The starting design is an antibody Fv directed at a bacterial methylmalonyl-CoA mutase. Its heavy-chain loops lie across two target helices, while its light chain meets the end of one helix and the loop that follows.

Target sequence: MPKRQQRIIMAKMGLDSHDNGLRIVSKWLADSGYEVIYAGVYNSAERILQMTIEEGADAIGLSFLGGEHLHYTGKLLEMLRTHDLGHVKFFAGGIIPPADVVALKDMGVDAVFTPGAQRREILSVIGKCLGVSEDSVHEK

Starting design: VH: QVQLVQSGAEVKKPGSSVKVSCKAFGGIFSVKEISWVRQAPGQGLEWMGRILPILDLTNYAQKFQGRVTLIADKSTNTAYMELSSLRSEDTAVYYCAGDQPLKGPRFLAIWGQGTMVTVSS VL: DIQMTQSPSSLSASVGDRVTITCRASQGINNNLAWYQQKPEKAPKSLIYAASTLQSGVPSRFSGSGSGTDFTLTISSLQPEDFATYYCQQRHRTLLTFGGGTKVEIK

Every structure and outcome here is a computed prediction, and none comes from an experiment. Binder residues carry H: or L: for the heavy or light chain, and target residues have no prefix. Numbering runs sequentially along each chain rather than following an antibody scheme.

In CDR-H2, H:I54, H:L55 and H:L57 rest along the helix from L70 to E78, and H:R50 forms a salt bridge with E78. CDR-H1 covers the other helix around A103 and M107. From CDR-H3, H:L102 and H:K103 make main-chain hydrogen bonds with M107, while L:H92 and L:R93 reach D84.

## Variant 1: H:V31I and H:P101R

H:V31 sits against M107, and H:P101 against D106 and M107. Where H:V31I and H:P101R are made together, predicted affinity climbs, and this variant becomes the running best.

Neither new side chain makes firm contact. Elsewhere, H:K32 meets M107, H:L52 meets E78, and H:R106 gains a salt bridge to E78, while H:I28 leaves V102 and A103 and H:E33 loses its bridge to R81. The benefit may come from this resettling, but neither change can be credited alone.

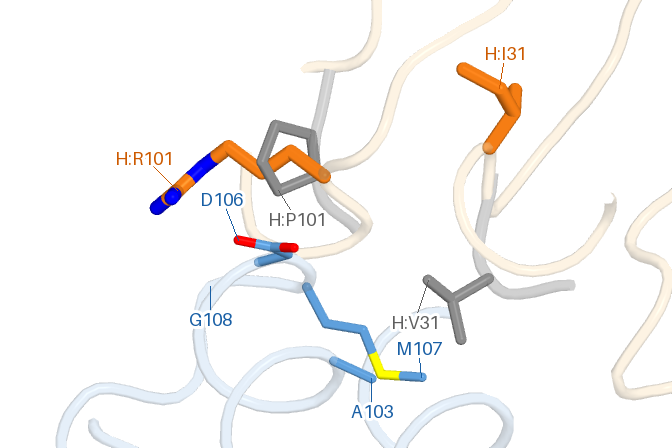
H:V31I and H:P101R are shown with old side chains in gray, new ones in orange, and target residues A103, D106, M107 and G108 in blue. Only one of the repeated predictions is pictured each time, with dashes for its possible hydrogen bonds; a bond that most other predictions lack is treated as absent in the text.

## Variant 2: H:L55Y

H:L55 nestles against H71, G74 and K75. Computationally, the binder carrying H:L55Y binds far less favorably than the running best, so leucine stays.

The variant cannot be placed reliably on the target. Glycine has no side chain, so G74 probably leaves a shallow hollow on the helix that suits leucine but not a long, rigid tyrosine.

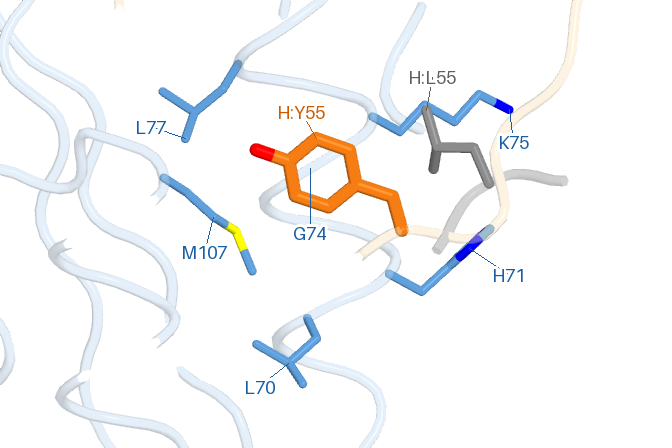
H:L55Y is shown near H71, G74, K75 and L77.

## Variant 3: H:K32L

H:K32 lies against M107. It seems from the prediction that H:K32L, placed in the running best, is highly favorable to binding, and it is carried forward.

The leucine itself makes no lasting contact. Instead, H:I28 returns to A103 and H:I31 settles onto A103 and M107, while H:L52 leaves E78. Removing a charge beside this nonpolar patch plausibly lets CDR-H1 seat better. Notice that a change can act through its neighbors.

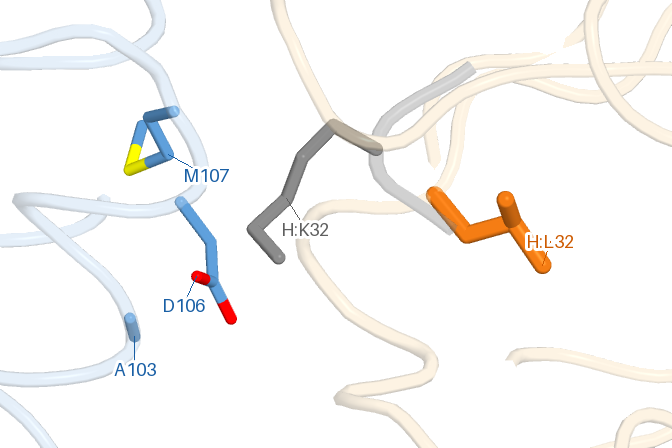
H:K32L is shown with A103, D106 and M107.

## Variant 4: H:L55R

H:L55R puts a long, charged side chain where leucine touches H71, G74 and K75. With this change, modelled affinity falls steeply, and the running best stands.

As with tyrosine, no trustworthy pose emerges. Repulsion from K75 may contribute, but the explanation that fits both replacements is that this site needs something compact and nonpolar.

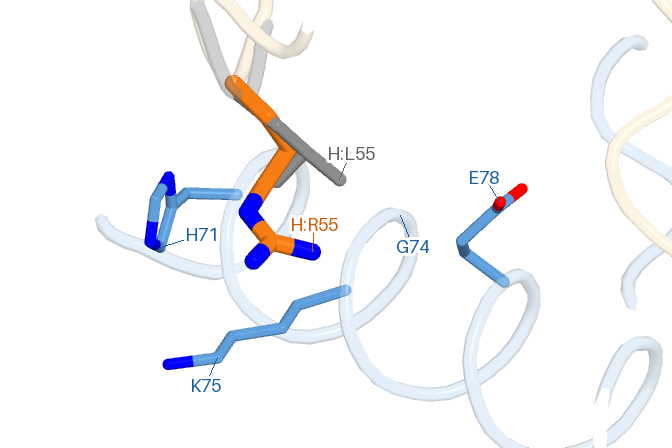
H:L55R is overlaid on the earlier design's pose, beside H71, G74, K75 and E78.

## Variant 5: H:Q100H

H:Q100 only grazes D106 and M107. The binder carrying H:Q100H is computed to bind comparably to the running best, and the change is not kept.

Histidine does rest against D106, but exchanging one polar side chain for another here apparently adds little.

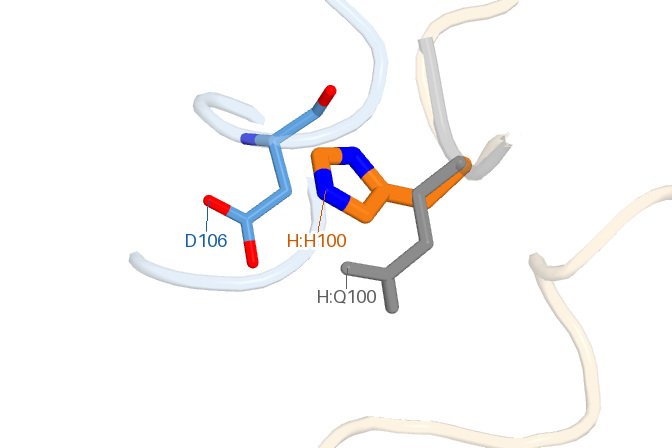
H:Q100H is shown next to D106.

## Variant 6: H:I28T

H:I28 touches A103. In the prediction, H:I28T appears favorable to binding, and it joins the running best.

Threonine keeps the A103 contact, and H:Q100 now leans on D106. A smaller, more polar side chain may suit a partly exposed position, though the contacts do not settle the reason.

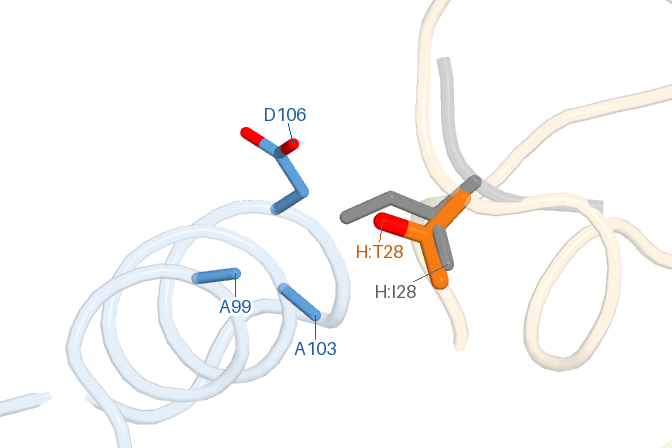
H:I28T is shown with A99, A103 and D106.

## Variant 7: H:R106S

H:R106 forms a salt bridge with E78 but also lies against the like-charged R81. Where H:R106S is made, predicted affinity is preserved, and the running best keeps arginine.

Serine still touches R81 but loses the bridge. R81 gains a salt bridge with H:E33 and hydrogen bonds to the backbone of H:R101 and H:L102, while H:L102 and L:R93 give up some other contacts. The gains and losses probably cancel.

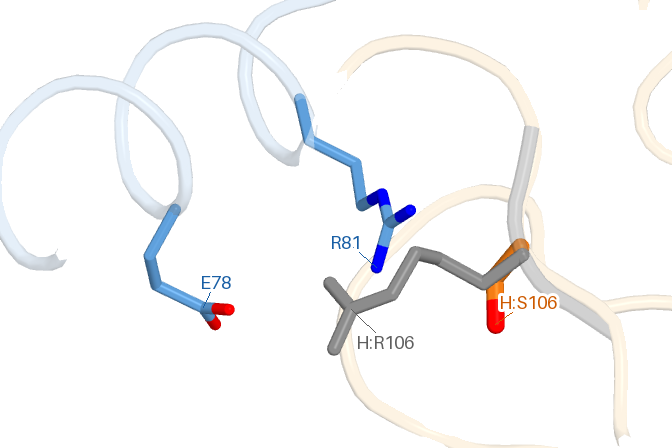
H:R106S is shown beside E78 and R81.

## Variant 8: H:R50K and H:K103Y

H:R50 pairs with E78. H:K103 lies along L77 and G108, hydrogen-bonds to the backbone of G86, V88 and M107, and forms a salt bridge with D110. Computationally, the binder carrying H:R50K and H:K103Y binds much less favorably than the running best, and both changes are dropped.

The pose is too uncertain to read contacts from. Tyrosine cannot reproduce the interactions of lysine's charged tip, and a lysine at H:50 may not reach E78, so either change could be responsible.

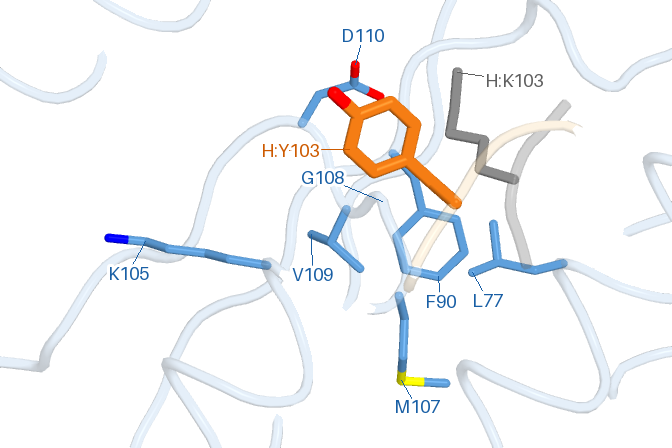
H:K103Y is overlaid on the earlier design's pose, among L77, F90, M107, G108 and D110.

## Variant 9: L:N30F and L:R91Q

L:N30 hydrogen-bonds to D84. L:R91 bonds to R81 through its backbone, with the two positive charges close together. It seems that L:N30F and L:R91Q are jointly inconsequential for predicted binding, and neither is kept.

Phenylalanine rests on D84, and glutamine holds no stable contact. R81 again turns to H:E33 and the CDR-H3 backbone, while H:L55 slips off G74. Relief of repulsion may offset the lost hydrogen bonds.

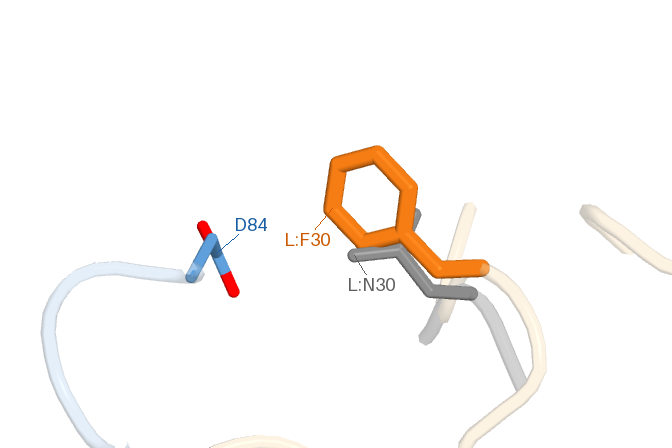
L:N30F is shown next to D84.

## Variant 10: L:R91W

L:R91W replaces that same arginine beside R81 with a large aromatic residue. Where it is made, expected affinity holds level, and the running best is unchanged.

Tryptophan does not engage the target, and L:R93 loosens its hold on R81 and T82. R81 pairs with H:E33 and H:L102 instead, which suggests that it can exchange partners at little cost.

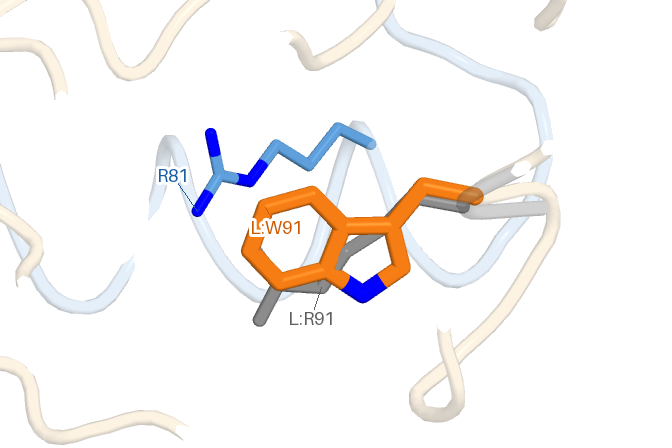
L:R91W is shown next to R81.

## Variant 11: H:R101S and L:T94M

H:R101 only brushes D106, M107 and G108, and L:T94 sits just as lightly on R81 and T82. The binder carrying H:R101S and L:T94M is computed to bind far less favorably than the running best, so neither change is kept.

Serine remains marginal, while methionine gains contact with T82. H:K103 loses its hydrogen bond to G86 and its packing against D110, and H:L102 replaces H:L55 against G74. A shift in CDR-H3 may explain the drop, but these differences are modest and the two changes cannot be separated.

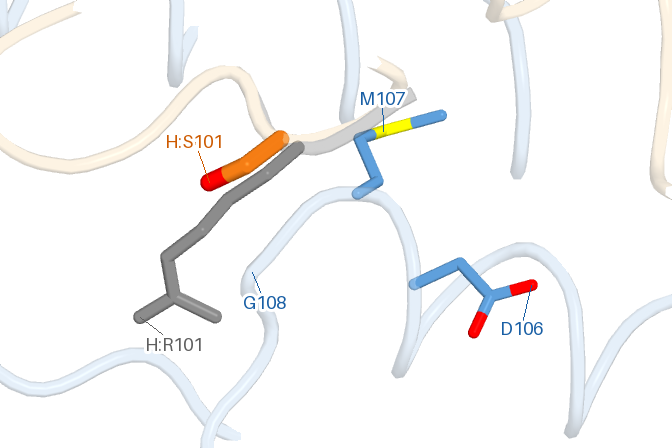
H:R101S is shown with D106, M107 and G108.

## Variant 12: L:R93N

L:R93 hydrogen-bonds with R81 and T82, rests on T82, and forms a salt bridge with D84. Placed in the running best, L:R93N seems to make no real difference to modelled binding, and it is not adopted.

Asparagine keeps the backbone bond to R81 and the packing against T82. The lost salt bridge and T82 hydrogen bond are probably worth little, perhaps because water competes for them.

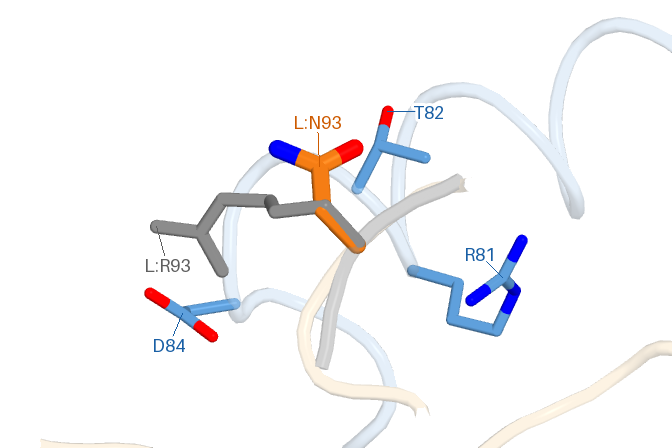
L:R93N is shown with R81, T82 and D84.

## Variant 13: L:R93Y

L:R93Y puts a ring in place of the same arginine at R81, T82 and D84. With this change, predicted affinity is maintained, and the running best stands.

Tyrosine retains the same contacts as asparagine. Three very different side chains fare alike, so any contribution here likely comes from the backbone and general packing.

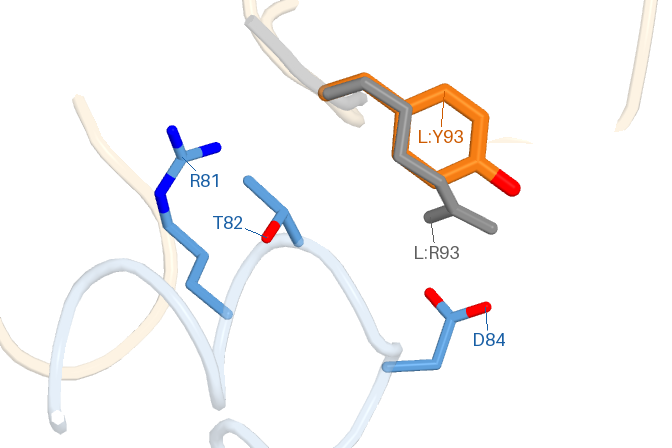
L:R93Y is shown with R81, T82 and D84.

## Variant 14: H:R50K

H:R50K now appears alone, replacing the arginine that bridges to E78 near R81. Computationally, this binder compares very unfavorably with the running best, and arginine stays.

Lysine loses the salt bridge yet remains close to R81. It likely pays for the repulsion without the reach and hydrogen-bonding geometry that let arginine grip E78. This change could by itself account for variant 8, leaving the effect of H:K103Y unknown.

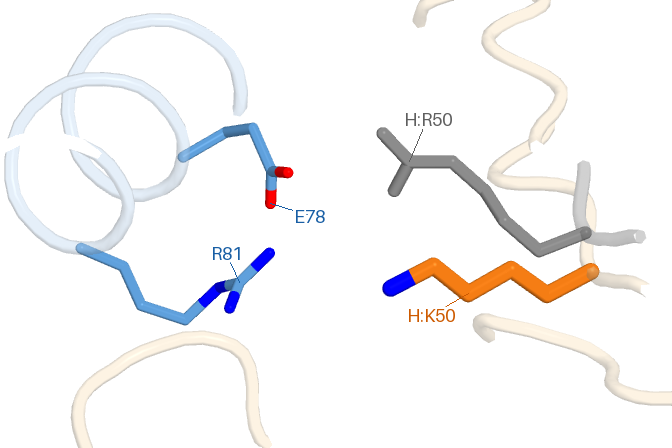
H:R50K is shown beside E78 and R81.

## Variant 15: H:R106K

H:R106 also bridges to E78 and touches R81. In the prediction, H:R106K appears inconsequential for binding, and it is not kept.

Lysine stays against R81 but loses the bridge, as serine did. Two salt bridges to the same glutamate can apparently differ greatly in value.

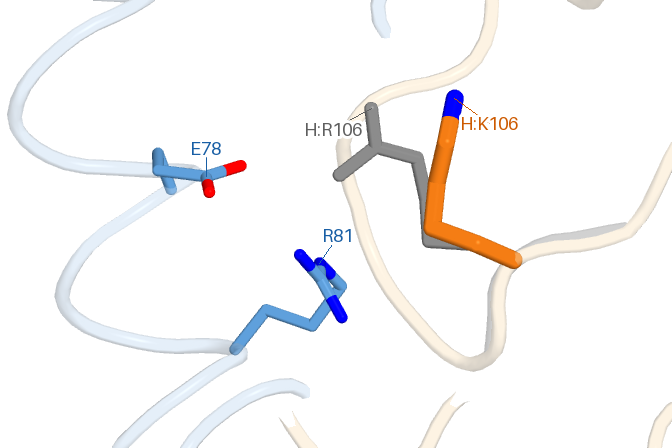
H:R106K is shown beside E78 and R81.

## The final design

The overall best is variant 6, which carries H:I28T, H:V31I, H:K32L and H:P101R. It is predicted to bind far better than the start, and its interface is modelled with confidence.

Final design: VH: QVQLVQSGAEVKKPGSSVKVSCKAFGGTFSILEISWVRQAPGQGLEWMGRILPILDLTNYAQKFQGRVTLIADKSTNTAYMELSSLRSEDTAVYYCAGDQRLKGPRFLAIWGQGTMVTVSS VL: DIQMTQSPSSLSASVGDRVTITCRASQGINNNLAWYQQKPEKAPKSLIYAASTLQSGVPSRFSGSGSGTDFTLTISSLQPEDFATYYCQQRHRTLLTFGGGTKVEIK

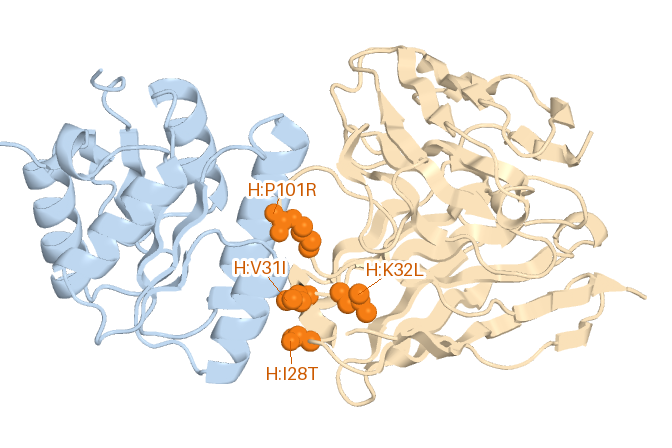
The whole final complex is shown with the target in pale blue, the binder in pale orange, and side chains that differ from the start as orange spheres.

## What this target wants

The predictions favor a compact hydrophobic side chain at H:55, where leucine covers G74, and arginine at H:50 to pair with E78. Around A103 and M107 they favor an uncharged stretch of CDR-H1, with threonine at H:28 and especially leucine at H:32, while H:I31 supplies packing. H:L102 and H:K103 appear to anchor CDR-H3 through contact with L77, main-chain bonds to M107 and the lysine's bridge to D110, although neither is tested alone.

Positions H:100, H:106, L:91 and L:93 tolerate the replacements tried but gain nothing from them. The changes to avoid, as modelled, are bulky or charged residues at H:55, lysine at H:50, and the combination of H:R101S with L:T94M.